Designing a minibinder against HrsA

The target is the heat-responsive suppressor HrsA from Virgibacillus, possibly a single domain of it: MLTLNKDLIIFCENMNNKERIITKITSLLYRKNYINNKKDFVKKVIEREKAGSTYIGNNVAIPHGESKSVKTNCLVILKSRLPINWDGYVVHVIALFSIHPNINQIEKENYKRYIQAIGDENFVNKLKNTNDKEKIVMLFEND

The starting binder is: MLTKEEKKKLRQFRVDLTELDIDLQYAKSVAKDANDDELEELVEELLKQVAQLIKELNIFQEATDVLDENKDFVKKRLKKVRKRKR

Folding the sequences together gives this model.
Amino acid sequence: MLTLNKDLIIFCENMNNKERIITKITSLLYRKNYINNKKDFVKKVIEREKAGSTYIGNNVAIPHGESKSVKTNCLVILKSRLPINWDGYVVHVIALFSIHPNINQIEKENYKRYIQAIGDENFVNKLKNTNDKEKIVMLFEND
Amino acid sequence: MLTKEEKKKLRQFRVDLTELDIDLQYAKSVAKDANDDELEELVEELLKQVAQLIKELNIFQEATDVLDENKDFVKKRLKKVRKRKR
Repeated sequence: MLTLNKDLIIFCENMNNKERIITKITSLLYRKNYINNKKDFVKKVIEREKAGSTYIGNNVAIPHGESKSVKTNCLVILKSRLPINWDGYVVHVIALFSIHPNINQIEKENYKRYIQAIGDENFVNKLKNTNDKEKIVMLFEND
Repeated sequence: MLTKEEKKKLRQFRVDLTELDIDLQYAKSVAKDANDDELEELVEELLKQVAQLIKELNIFQEATDVLDENKDFVKKRLKKVRKRKR
């Protein structure tokens, strides 16, 4: 199953650019032993972002890294009170997917469900207005 | 000006493109592991096209939102003018 729990929810105020956000999330994943190579993971996420922005509207970006360094397939949610500049877009929510190439069918269906939720304006509005980590996890579980 | 139904279809299309993007990242990893440089380059090009389509949809949605706001503003001003004449 694609992992999402309260330890993968980040609230911040002072992140103002893409690279700092990606580095912060990667450091969390490394500290939690969800990935075993920070440099490789950052490289994969940035390579994808260089091919084109992962901004999907509604103040949301979905950076993602697919790497053999991933030990646990997971979703990280970062909410920022101050706007993040994501390729010229105003972003307040980052949904970062950390995926190993061996991801199975059930996990693929799970991350597709999460993407559909994040693409829904009503869901994103609820997410923006929820400031409790456990409640945020419940939003994704109940969708 | 987009209708409600057209906005819903474009939103779903954006979601579908995002799902495809993630699947293409997986395909890129598979091509890289197989040392298939030609396939890796083809997948990379597809990733660029998907990213460009997502970018274009974002720009279009923003322009549509601005247009809708301007029409709302004009409608509200016309309604106020009509009330004063009554």

Every structure and every effect on binding described here comes from computation, not from laboratory measurement.

What does V15I+E62L, in the binder's first and second helices, do to the interaction with the target? It is predicted to loosen it. Both substitutions add greasy surface, but the binder finds no reliable placement on the target before or after, so contacts cannot explain the decline. The starting sequence remains the working design.

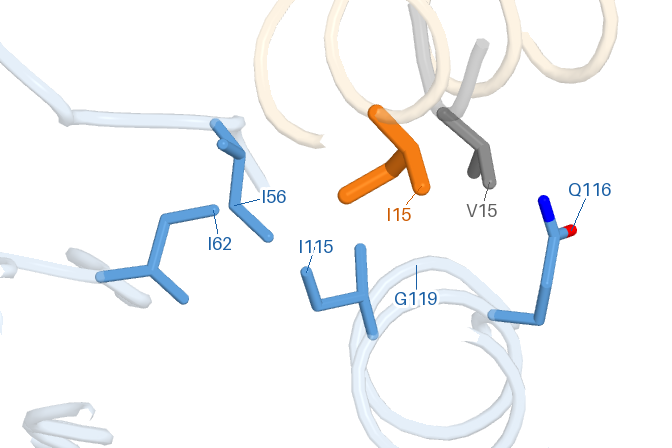
V15I is shown near target I56, I115 and Q116, with the old side chain gray, the new one orange and target residues blue. Here and below, any dashes link polar atoms that lie close in one sampled model; a bond that most other predictions lack is treated as absent in the text.

What consequence does I22Y+A51S have for binding? Predicted binding becomes weaker. A bulky aromatic enters the first helix and a small hydroxyl the second, yet the placement stays uncertain and offers no explanation. Neither is kept.

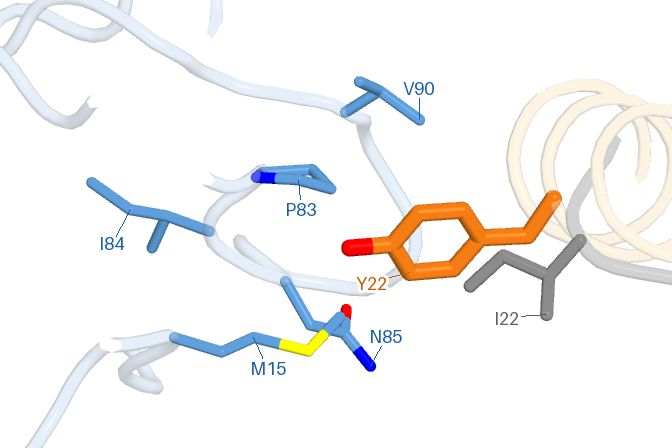
I22Y is shown near target M15, P83, I84, N85 and V90, with the old binder laid onto the new pose.

How does Y26L compare with the working design? It is predicted to outperform it by a wide margin. With tyrosine at this first-helix position, the binder had no dependable pose; with leucine it settles, and L26 rests against target P101, I103 and Y111. A smaller nonpolar side chain plausibly fits this hydrophobic patch where a rigid ring could not. Y26L enters the working design.

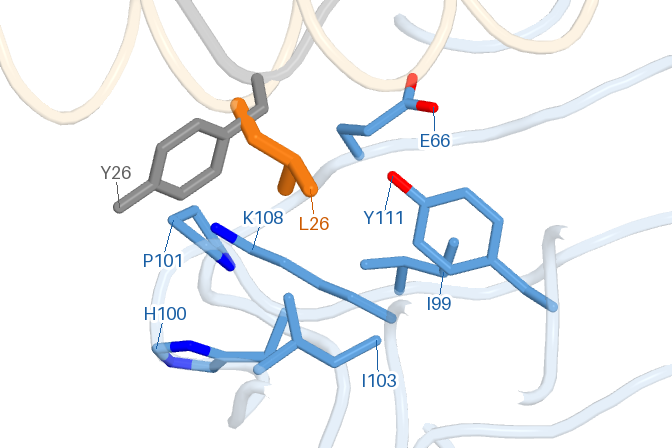
Y26L is shown among target residues including P101, I103 and Y111.

Does R14F+E19D+N58F make the binder stick better? No, predicted binding is far worse. Binder R14 lay against target I56, which F14 only grazes. Binder D19 forms a salt bridge with target K112 but lacks the hydrogen bond E19 made to target Q116. On the second helix, binder N58 hydrogen-bonded to the backbone of target Y55 and touched Y55 and Y89; F58 touches target S53 and Y89, and its ring cannot supply that bond. The pose also shifts, so blame is hard to divide. The set is dropped.

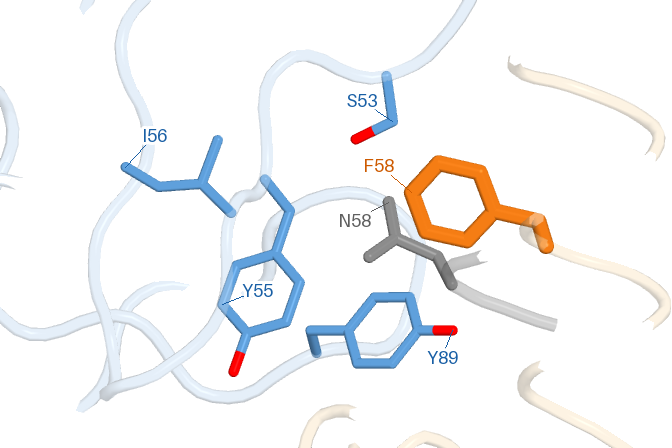
N58F is shown with target S53, Y55, I56 and Y89.

What does E19V+K55E do to the interaction? In the model, it tightens it. Binder V19 gives up the hydrogen bond to target Q116, keeps contact with K112 and adds I115, a natural partner for a nonpolar side chain. On the second helix, binder K55 had no lasting partner, whereas E55 lies against target Y89 and hydrogen-bonds to it. Binder T18 also reaches target I115, and binder S29 bonds to target E66. Either substitution could be responsible, and both are carried forward.

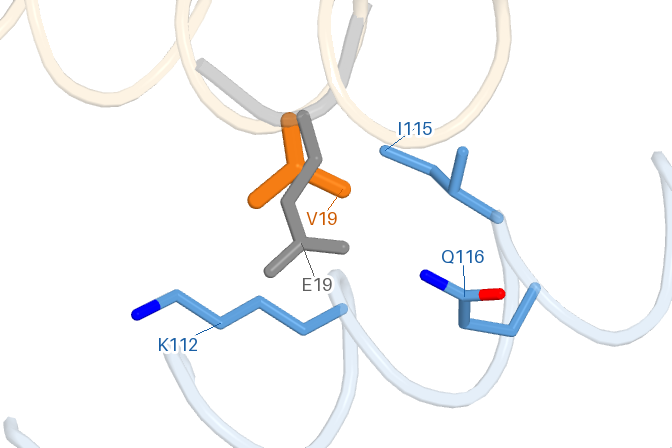
E19V is shown with target K112, I115 and Q116.

What follows for binding from S29E+N58G? It is expected to weaken. Binder position 29 stays against target P101 but trades a hydrogen bond to target E66 for a salt bridge with K44. Binder G58, having no side chain, loses hold of target Y55 and Y89. Further off, the first helix loses contacts with target Q116, G119 and E121. The new salt bridge apparently cannot cover these losses, and the pair is set aside.

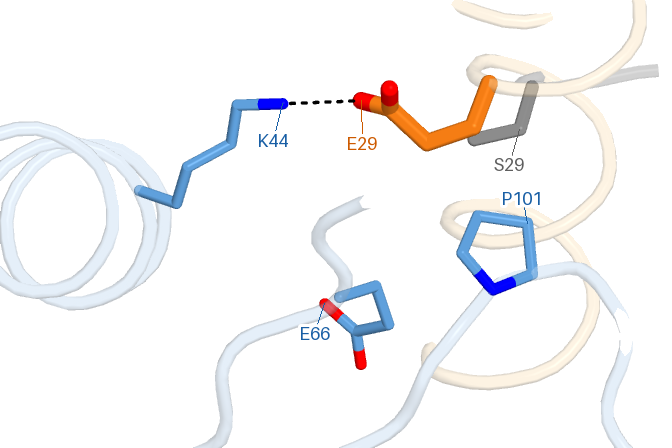
S29E is shown with target K44, E66 and P101.

How does T18L+D21Q+Q25Y measure up against the working design? It is predicted to fall far short. Binder L18 touches target I62 and I115, as threonine did, and adds a backbone hydrogen bond to Y111. Binder Q21 hydrogen-bonds to target R48 and H64 but, being neutral, forfeits the salt bridge D21 made with R48. Binder Y25 keeps a bond to target H64 and leans on H64 and E66. Contacts with target Q116 and E121 are lost elsewhere. Three larger side chains along one helix may crowd the fit, though none is isolated. None is kept.

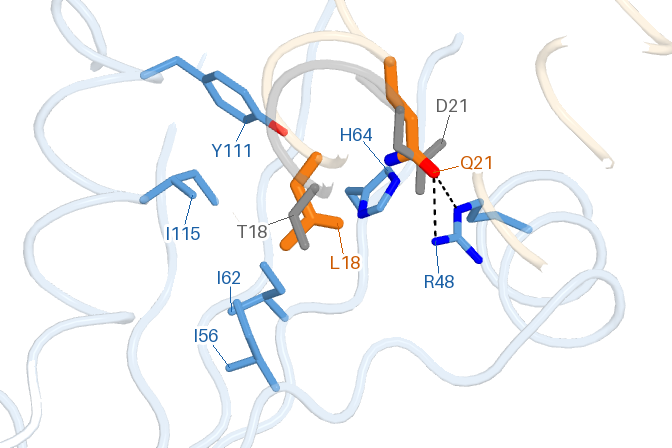
T18L and D21Q are shown with target R48, I56, I62, H64, Y111 and I115.

Does T18I+D21S+E62M help the binder hold on? Yes, predicted binding improves. Binder I18 retains target I62 and I115 and extends to T54, I56 and H64. Isoleucine branches near the backbone as threonine does, but is larger and wholly nonpolar, which seems to suit this largely hydrophobic hollow. Binder S21 hydrogen-bonds to target R48 and H64 without the salt bridge, so that charge pair appears dispensable. Binder M62 touches target Y89, as glutamate did. Binder R14 gains a bond to the backbone of target I56, while binder R11 loses its salt bridge with target E121. All three substitutions join the working design and share the credit.

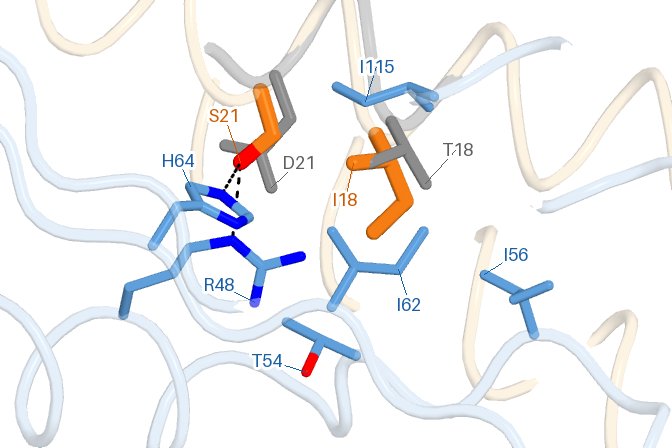
T18I and D21S are shown with target R48, T54, I56, I62, H64 and I115.

What does S29E+D65E+F73W do to the interaction? The prediction is a looser one. Binder E29 again swaps target E66 for a salt bridge with K44, while binder K32 now sits near that same lysine, where like charges may repel. Binder R14 loses its backbone bond to target I56, and binder I18 slips off target H64. Binder positions 65 and 73 have no persistent partner before or after, which casts suspicion on S29E without proving it. The working design stands.

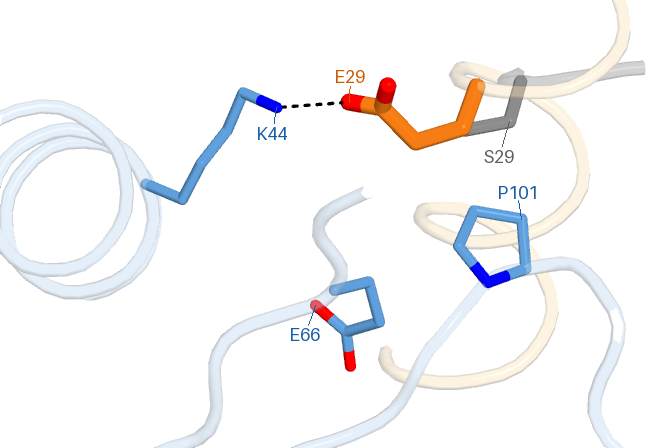
S29E is shown beside target K44, E66 and P101.

What is the consequence of N58W? Computed binding becomes weaker. The binder's tryptophan spreads across target Y55, G57 and Y89, but the asparagine's hydrogen bond to the Y55 backbone disappears, as does the contact between binder R11 and the target's own N58. A well-placed polar group seems worth more here than a broad ring. Asparagine stays.

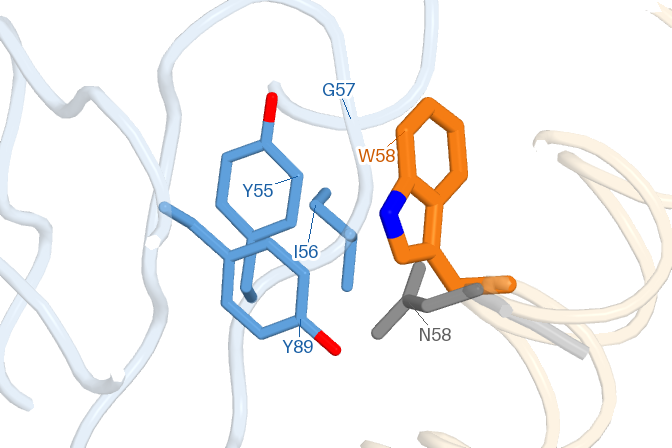
N58W is shown with target Y55, I56, G57 and Y89.

How does S29E+N58G compare now that the working design carries I18, S21 and M62? It is predicted to underperform badly. Binder E29 once more pairs with target K44 in place of E66, and binder G58 lets go of target Y55 and Y89. Binder I18 also loses target H64, and binder L26 loses target I103, suggesting that the disturbance reaches the hydrophobic heart of the interface. The pair is discarded.

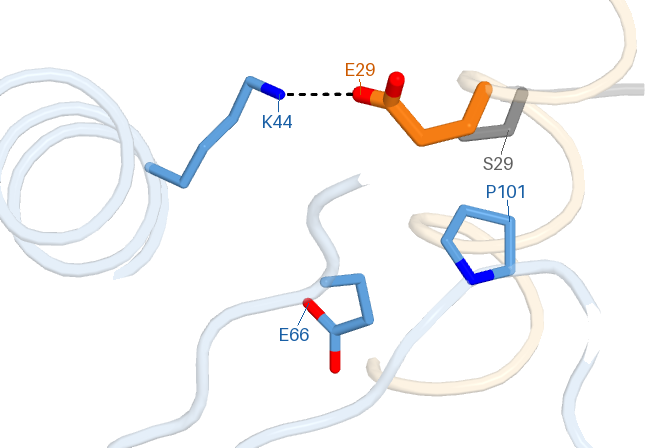
S29E is drawn with target K44, E66 and P101.

Does R77K make the binder stick better? No, predicted binding stays roughly where it was. Neither arginine nor lysine at this second-helix position engages the target, and the positive charge is preserved, so little would be expected to change. R77 remains.

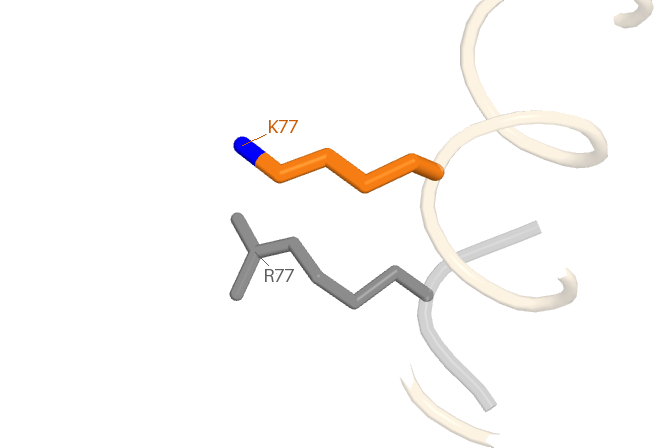
R77K is shown with the old binder laid onto the new pose and no target residue close enough to draw.

What does Q25F+E55D+N58S do to the interaction? It loosens the modelled interaction. Binder F25 touches target E66 just as glutamine did. The shorter binder D55 keeps the hydrogen bond that E55 by now makes to the backbone of target S53, and nestles against G52 and S53, but no longer bonds to Y89. Binder S58 preserves the bond to the target Y55 backbone while losing the close fit against that residue, so the bond alone may not suffice. The causes cannot be separated, and all three are dropped.

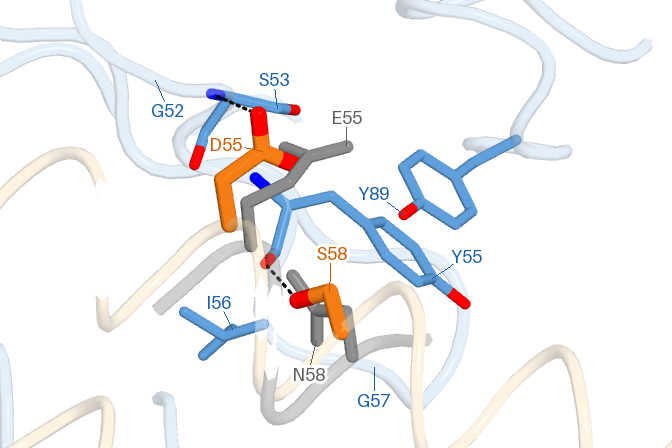
N58S and E55D are shown with target G52, S53, Y55, I56, G57 and Y89.

What consequence does N58G have on its own? Predicted binding becomes far weaker. The backbone bond to target Y55 and the contacts with Y55 and Y89 all vanish, and glycine may also make the binder's helix less stable. This substitution alone is enough for a large loss, so it probably contributed to both S29E+N58G results. The binder keeps N58.

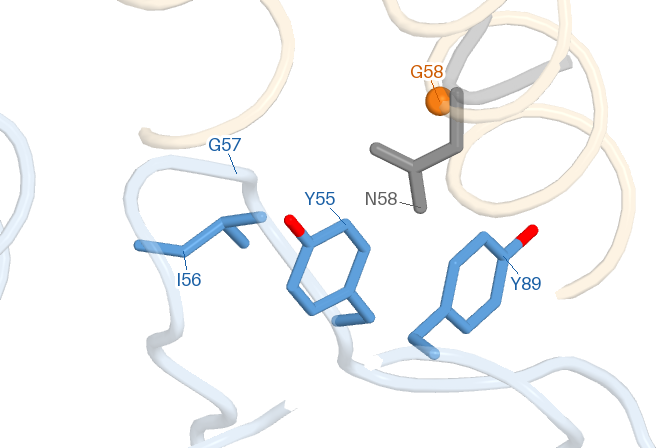
N58G is shown with target Y55, I56, G57 and Y89.

Where does E55D+N58G stand against the working design? It is predicted to rank far below it. Binder D55 holds target G52 and S53 but misses Y89, which binder G58 merely brushes. Binder R14 moves its backbone bond from target I56 to Y55. Since N58G alone is so costly, we learn little about E55D except that it offers no rescue. Neither is adopted.

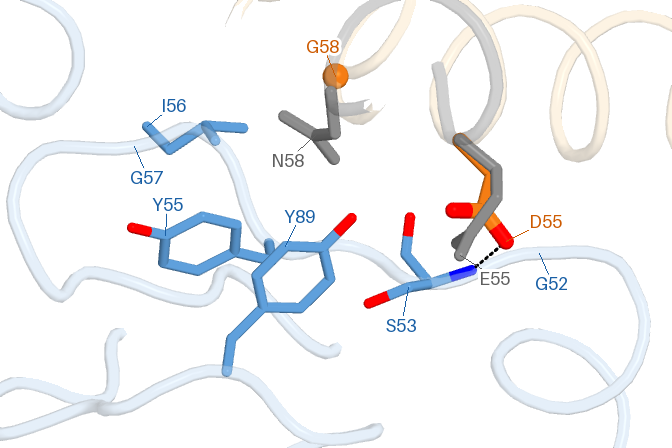
E55D and N58G are shown with target G52, S53, Y55, I56, G57 and Y89.

Does D65E improve the binder's grip? No, predicted binding is about the same. The second-helix side chain grows by one carbon, keeps its charge and still has no regular partner on the target. D65 stays, and D65E looks an unlikely cause of the earlier decline with S29E+D65E+F73W.

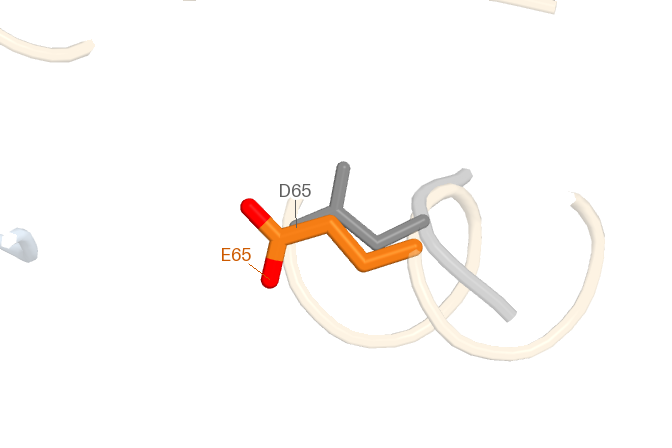
D65E is shown with no target residue close enough to draw.

What does R11F+V15I+I18L do to the interaction? It is predicted to loosen it greatly. Binder F11 touches target G119 but loses arginine's bond to that backbone and its contact with target N58. Binder I15 adds target I56 and G119 to the I115 and Q116 that valine touched. Binder L18, however, keeps only target I62, losing T54, I56, H64 and I115, and binder N58 parts from target Y89. Leucine at 18 has now featured in two large declines, which hints that the position of the branch matters, although it is never tested alone. The set is not kept.

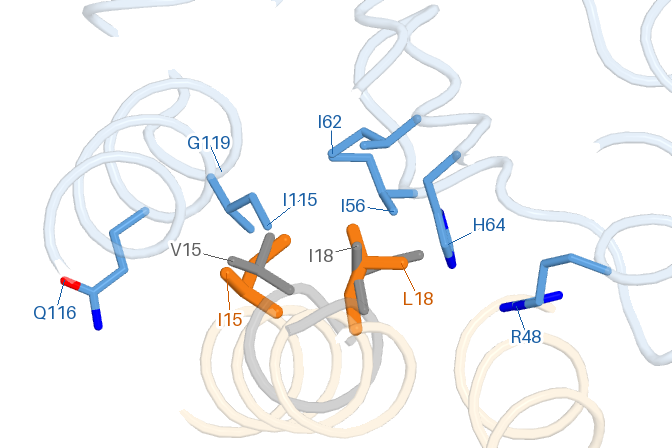
I18L and V15I are shown with target R48, I56, I62, H64, I115, Q116 and G119.

What does E55F mean for binding? It is expected to become weaker. Binder E55 hydrogen-bonded to target Y89 and the S53 backbone; phenylalanine can make neither bond and finds no stable contact instead. Binder R11 regains its salt bridge with target E121, apparently too little to compensate. E55 is retained.

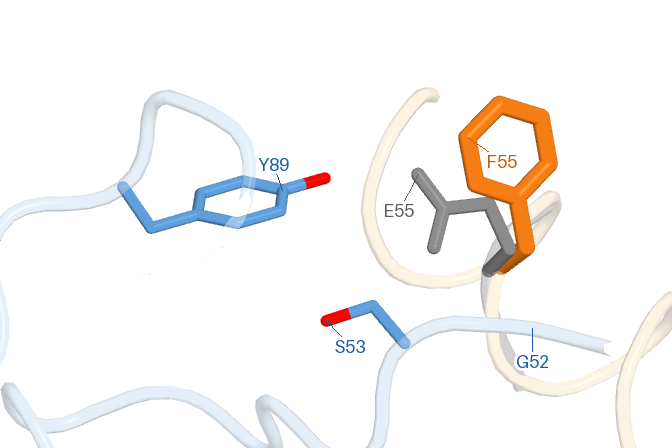
E55F is shown with target G52, S53 and Y89.

The best design overall carries T18I+E19V+D21S+Y26L+K55E+E62M. It has a confidently modelled interface and is predicted to bind far better than the start.

Its sequence is: MLTKEEKKKLRQFRVDLIVLSIDLQLAKSVAKDANDDELEELVEELLKQVAQLIEELNIFQMATDVLDENKDFVKKRLKKVRKRKR

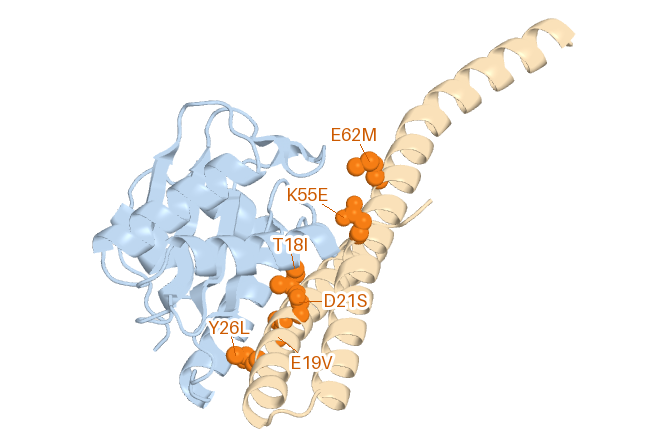
The whole final complex is shown with the target pale blue, the binder pale orange and side chains that differ from the start as orange spheres.

So what does this target want from a binder? Along the first helix, the predictions favor moderately sized nonpolar side chains. The clearest case is binder L26 against target P101 and I103. Binder I18 fills the hollow around target I56, I62 and I115, flanked by binder V15, V19 and I22, though I18 and V19 were only introduced in combinations. Polar binder residues border this stripe: R11 and R14 bond to the target backbone at G119 and I56, S21 to target R48 and H64, D23 to target Y111, S29 to target E66, and D33 pairs with target K68.

On the second helix, the predictions favor hydrogen bonding with the right reach: asparagine at binder 58 for the target Y55 backbone, and glutamate at binder 55 for target S53 and Y89, with binder M62 also resting on Y89. They disfavor tyrosine at binder 26, aromatic rings at 55 or 58, and especially glycine at 58. Leucine at 18 and glutamate at 29 are suspect on evidence from combinations only. Conservative swaps away from the target, at binder 65 and 77, make little predicted difference.